The starting design was a 92-residue minibinder that laid two helices against its target, a CdiI immunity protein domain-containing protein from Enterobacterales.

Target sequence: MKDINVFGLDSLIALYFGQNYDLFGSGESVEAQIDAWIADTPPALRHGLIGDIDQFTEESDNLEEDFENRYGAEFSTELWDTTPVDFLSLLKKKVTSSLS

Starting binder: MEEERKILRKYKRKLREMFRKVAHFLEDEAAEDARWLRTEMIKQLEKFLYYIQQLYENFPDMDEETREEFRELMEEVEEIIEELEEEEEALQ

This is the structural model for those sequences.
Amino acid sequence: MKDINVFGLDSLIALYFGQNYDLFGSGESVEAQIDAWIADTPPALRHGLIGDIDQFTEESDNLEEDFENRYGAEFSTELWDTTPVDFLSLLKKKVTSSLS
Amino acid sequence: MEEERKILRKYKRKLREMFRKVAHFLEDEAAEDARWLRTEMIKQLEKFLYYIQQLYENFPDMDEETREEFRELMEEVEEIIEELEEEEEALQ
């Protein structure tokens, strides 16, 4: 298991997708929660999140397994109708687009 | 300036609601479940504290009143974490 510093990703998941997700966004969809995070978050931290996603992906040998090991206790991607790969891809895409 | 205040008010309300949820669950749960819930809430509050600190450091041109309110929020989160840690120790 890797020991990496991706605290921006950790906090996004813990807050916007954890047991208190409905305090941070509407809970209607993954997209809605990501939009809520983007609306709350200044550009410097949005850039940092993209870096965290890249680092997590680059350091991972099995992305789905590593994601579930790190986040599975607080974030069930199945309950949100997504997968770790699809979630990270969508997150990076939407956050990158917010910076154009 | 107005945008930072809106976000600050939102996070103050989020903190109050997170604390209410923890207090409600602790009243209703057996001692073993209550310990697990305290530990998980401490972890969530630490993530919350980290995120607020990053907001504080990365909002440019924040006025001093708003800056002080962020500091107060961070202190409040730290106090709640300490209270939960003390309660966990007392239940041994």

On the binder's first helix, K10 and Y11 met target D40, while K14, E17 and K21 lined the target's N20 to F24 stretch. On the second, F48 and Y51 covered target L15, and Q54, L55 and N58, with loop residue F59, rested on target P42 and L45. All structures and changes in binding described here were computed, not measured.

Within the binder, the N58->Y substitution did not appreciably alter predicted affinity. The asparagine had rested on target L45, whereas the tyrosine lay against target P42 and A44, and two packing contacts disappeared elsewhere. The ring seemed only to trade one contact for another, and the starting design remained the current lead.

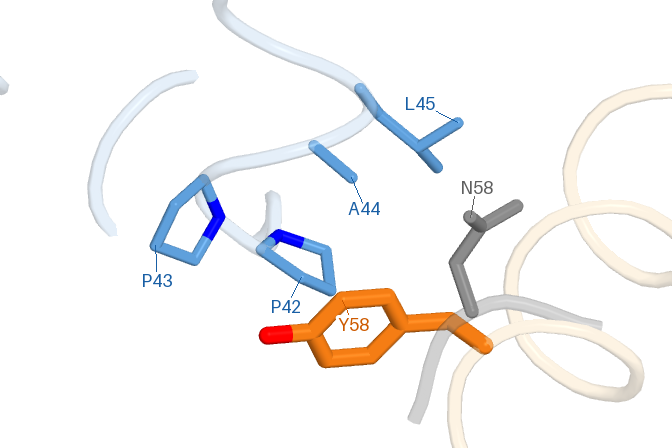
Binder N58->Y near target P42, A44 and L45, with the old side chain gray, the new one orange and target residues blue. In every panel, a dashed line is a polar contact in that particular model; the text counts only contacts that most of the models share.

Given Q44->E and Y51->E, the variant was expected to fall short of the current lead. Binder Q44 had hydrogen-bonded to target N20, and Y51 had covered target L15 while bonding to T41. The variant could not be placed reliably. Two added negative charges may have suited this acidic target poorly, though neither was tested alone.

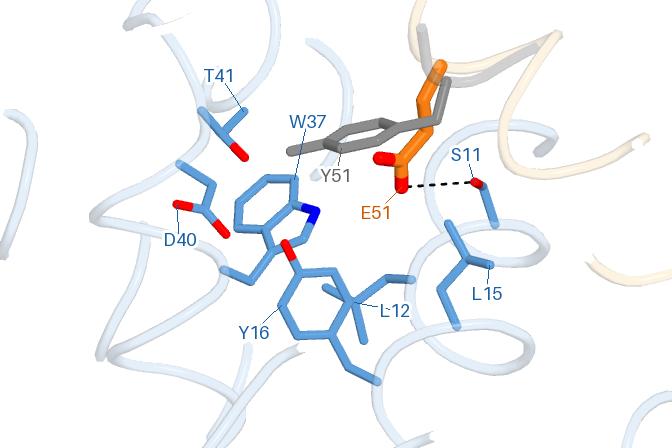
Binder Y51->E near target L15, W37, D40 and T41.

Carrying K14->I and Y50->R, the binder was predicted to underperform the current lead badly. K14 had bonded to the backbone of target L23 and leaned on L23 and F24, while Y50 had lain against target F7. No dependable pose emerged, but an isoleucine side chain cannot donate that bond, and arginine probably replaced the aromatic ring poorly.

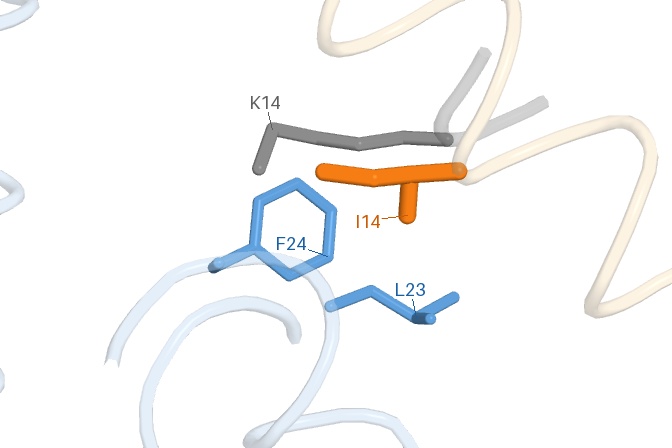
Binder K14->I beside target L23 and F24, with the variant laid onto the earlier design's pose.

The L55->K substitution sharply decreased predicted affinity. The binder's leucine had sat against target P42, and with lysine the binding arrangement became uncertain. A proline ring offers a nonpolar surface, so the likely cost was placing a charge where nothing could compensate it.

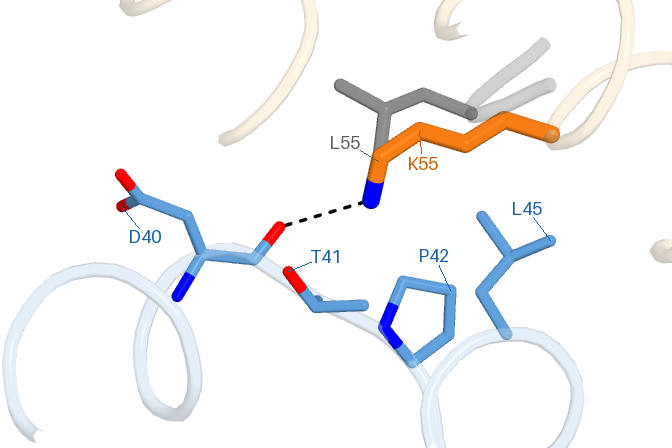
Binder L55->K near target T41, P42 and L45.

With R13->S and K21->R, the variant was expected to surpass the current lead. Binder position 13 had no lasting target contact before or after. R21 kept the lysine's hydrogen bond to target N20, added a salt bridge to D22 and lay against L23. Arginine's broad guanidinium group can serve several partners, making it the plausible contributor, although it was not isolated. Both substitutions were carried forward.

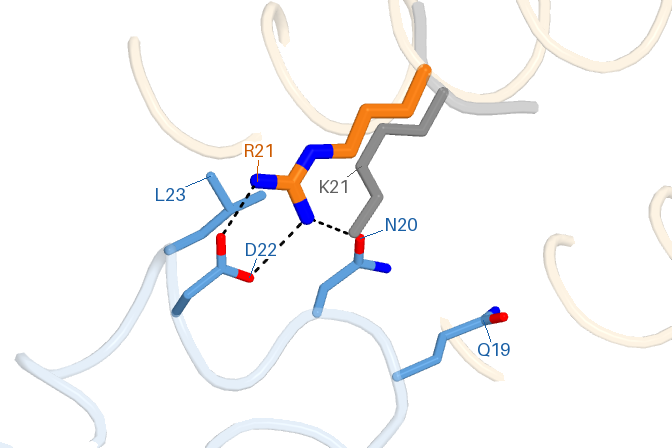
Binder K21->R beside target N20, D22 and L23.

A binder bearing E40->Q roughly matched the current lead in predicted binding. Both side chains merely grazed target Q19, so the charge at this peripheral position apparently mattered little. The substitution was not kept.

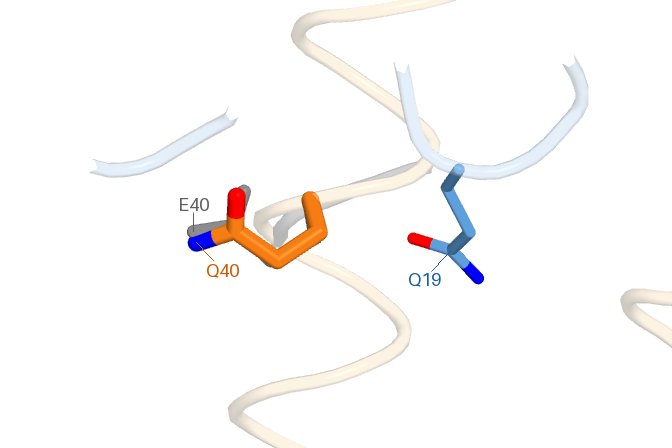
Binder E40->Q beside target Q19.

Together, Q44->R and F48->L lowered predicted affinity. Binder Q44 had bonded to target N20 and the backbone of A14 while touching Q19, and F48 had spanned target L15 and F24. The new pose was unreliable. Arginine may have been too long for the glutamine's niche, or leucine too small to cover both hydrophobic partners.

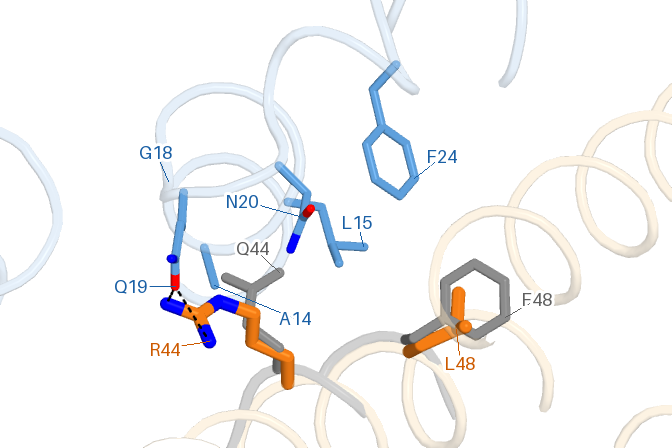
Binder Q44->R and F48->L near target A14, L15, N20 and F24.

Given L8->V, the variant was expected to surpass the current lead by a wide margin. Neither side chain made steady contact with the target. Elsewhere, binder Y11 regained a hydrogen bond to target D40 and Y51 reached target W37, while K14 stopped packing against target L23. The smaller residue may have let the helices settle differently, but the contacts did not establish a mechanism. This variant became the current lead.

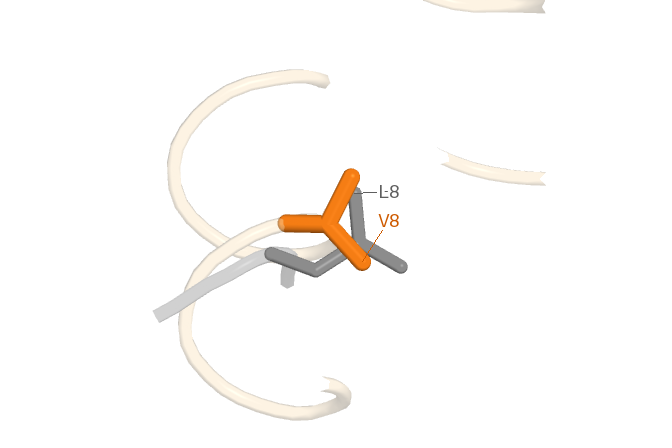
Binder L8->V, with no target residue close enough to be drawn.

Carrying Y11->Q, the binder fell far behind the current lead in predicted binding. The tyrosine had bonded to target Y16 and D40 and pressed against F24 and D40, whereas glutamine only brushed all three. The pose shifted, and binder K14, Q44 and Y51 each lost a contact. Tyrosine's rigid ring and hydroxyl therefore appeared to anchor more than their own site.

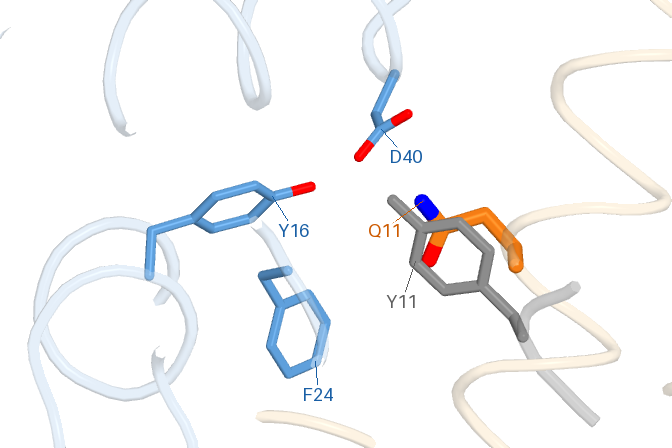
Binder Y11->Q beside target Y16, F24 and D40.

The pair E17->L and L55->F greatly reduced predicted affinity. Binder L17 still touched target L23, and F55 reached target L45 as well as P42. Binder K14 and K47 gained salt bridges to target D40 and E74, but Y11 lost its bond to target D40, K14 lost its backbone bond, and M18 left target N20. The bulkier ring may have displaced better interactions, though the substitution at 17 could also have contributed.

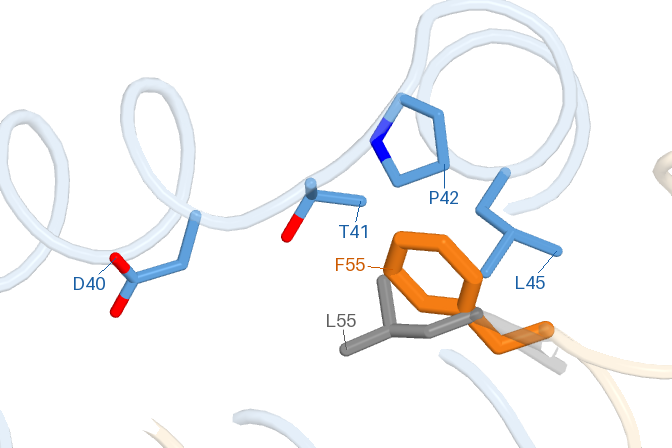
Binder L55->F near target P42 and L45.

With K14->L and R21->H, the variant was expected to fall well short of the current lead. Binder L14 lay against target L23 and F24 but gave up the backbone hydrogen bond. The shorter H21 held none of the arginine's contacts with target N20, D22 and L23. Nonpolar packing seemingly could not replace these polar links.

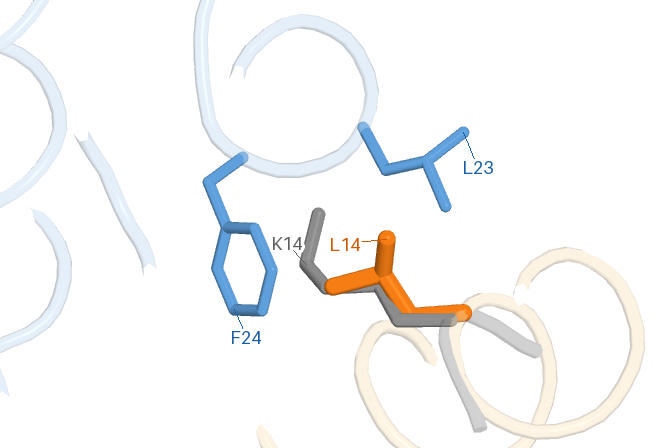
Binder K14->L beside target L23 and F24.

A binder bearing Y50->N and Y51->H underperformed the current lead in the prediction. N50 scarcely reached target F7, and H51 kept target L15 but lost W37 and the bond to T41. Binder Y11 also lost its bond to target D40. The smaller side chains probably left this hydrophobic surface less well covered.

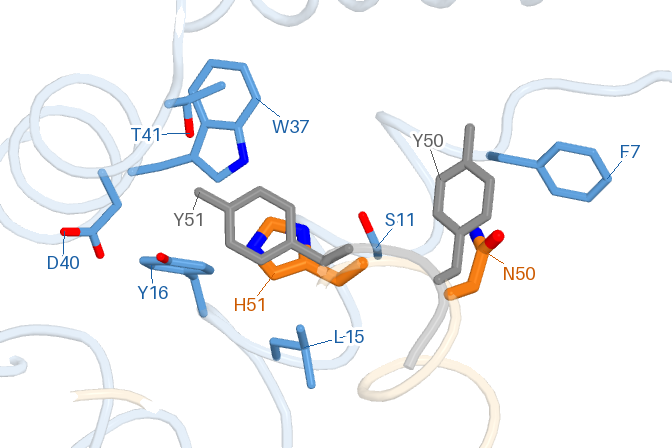
Binder Y50->N and Y51->H near target F7, L15, W37 and T41.

Introducing K10->P and K14->E caused a large drop in predicted affinity. The binder's lysines had supplied a salt bridge to target D40 and the bond to the target L23 backbone. The variant had no trustworthy pose. Proline tends to disrupt helices, and glutamate cannot ordinarily donate to a backbone carbonyl, so either could have been responsible.

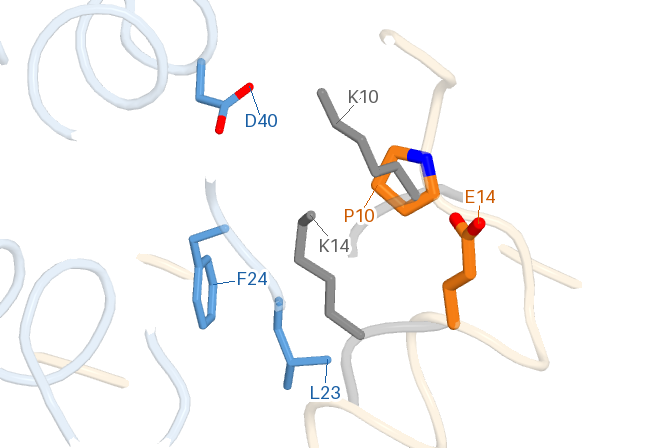
Binder K10->P and K14->E near target L23, F24 and D40.

Given Q54->H and N58->Y, the variant was expected to trail the current lead considerably. Both new residues kept contact with target L45, with H54 adding target F7 and Y58 adding A44, while binder Y51 lost target W37. N58->Y alone had been neutral in the starting design, so the histidine or the pairing of two rings was suspect, but the contacts did not explain so large a loss.

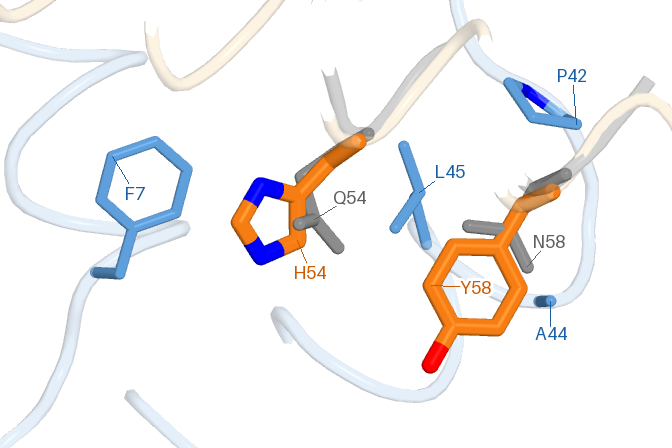
Binder Q54->H and N58->Y near target F7, A44 and L45.

Carrying K47->I, the binder was predicted to underperform the current lead. The lysine had stretched along target D10, S11 and A14. Isoleucine exchanged D10 for L15, and binder Y51 lost target W37. A long, positive side chain probably suited the acidic D10 better, even without a salt bridge.

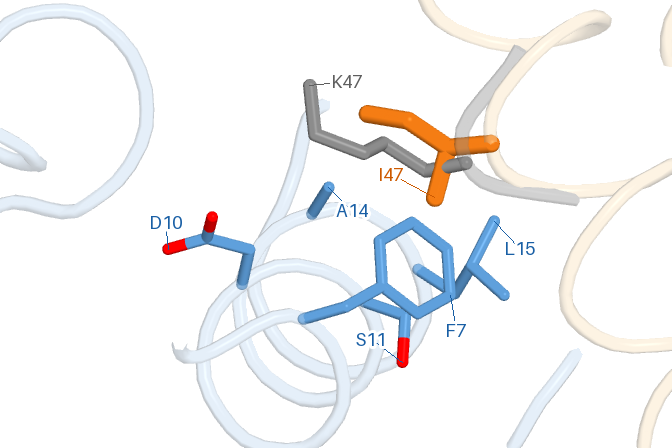
Binder K47->I beside target D10, S11, A14 and L15.

The F59->H substitution greatly decreased predicted affinity. Histidine still touched target P42, but binder Y11 lost its packing on target D40 and Y51 lost target W37. The more polar ring may have gripped the proline less well, loosening contacts farther away.

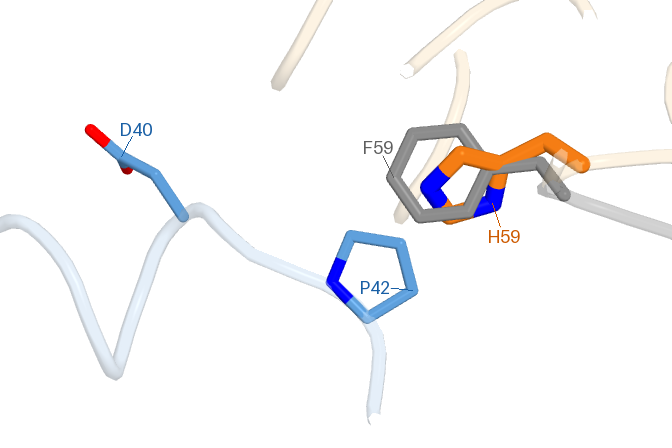
Binder F59->H near target D40 and P42.

The best design overall carried L8->V, R13->S and K21->R. It had a confidently modelled interface and was predicted to bind far better than the start.

Final binder: MEEERKIVRKYKSKLREMFRRVAHFLEDEAAEDARWLRTEMIKQLEKFLYYIQQLYENFPDMDEETREEFRELMEEVEEIIEELEEEEEALQ

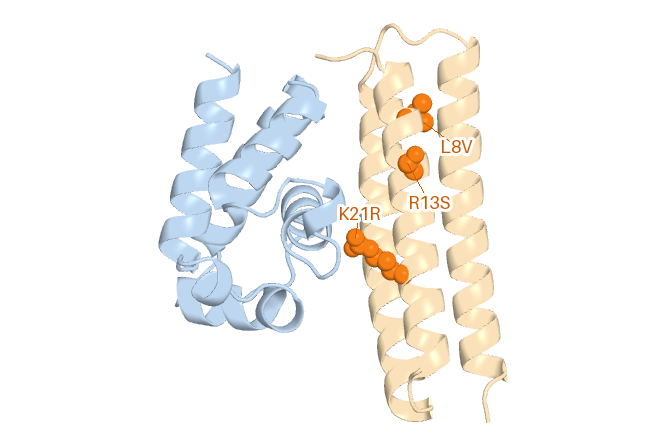
The final complex, with the target pale blue, the binder pale orange and side chains that differ from the start as orange spheres.

For this target, the predictions favored a hydrophobic core bordered by hydrogen-bond donors and positive charges. The clearest single-position evidence supported binder Y11 between target Y16, F24 and D40, the nonpolar L55 and F59 on target P42, and the long K47 beside target D10. Valine at binder position 8 helped without steady target contact.

Paired substitutions suggested, less firmly, keeping aromatic F48, Y50 and Y51 over target F7, L15, F24 and W37, and a glutamine at binder position 44 for target N20. They also favored binder K10 at target D40, K14 at the target L23 backbone and R21 at target D22. Binder positions 40 and 58 each tolerated a lone substitution. The changes to avoid were shrinking the aromatics, putting charged or more polar side chains against target P42, adding acids to the binding face, and trading polar links for extra packing.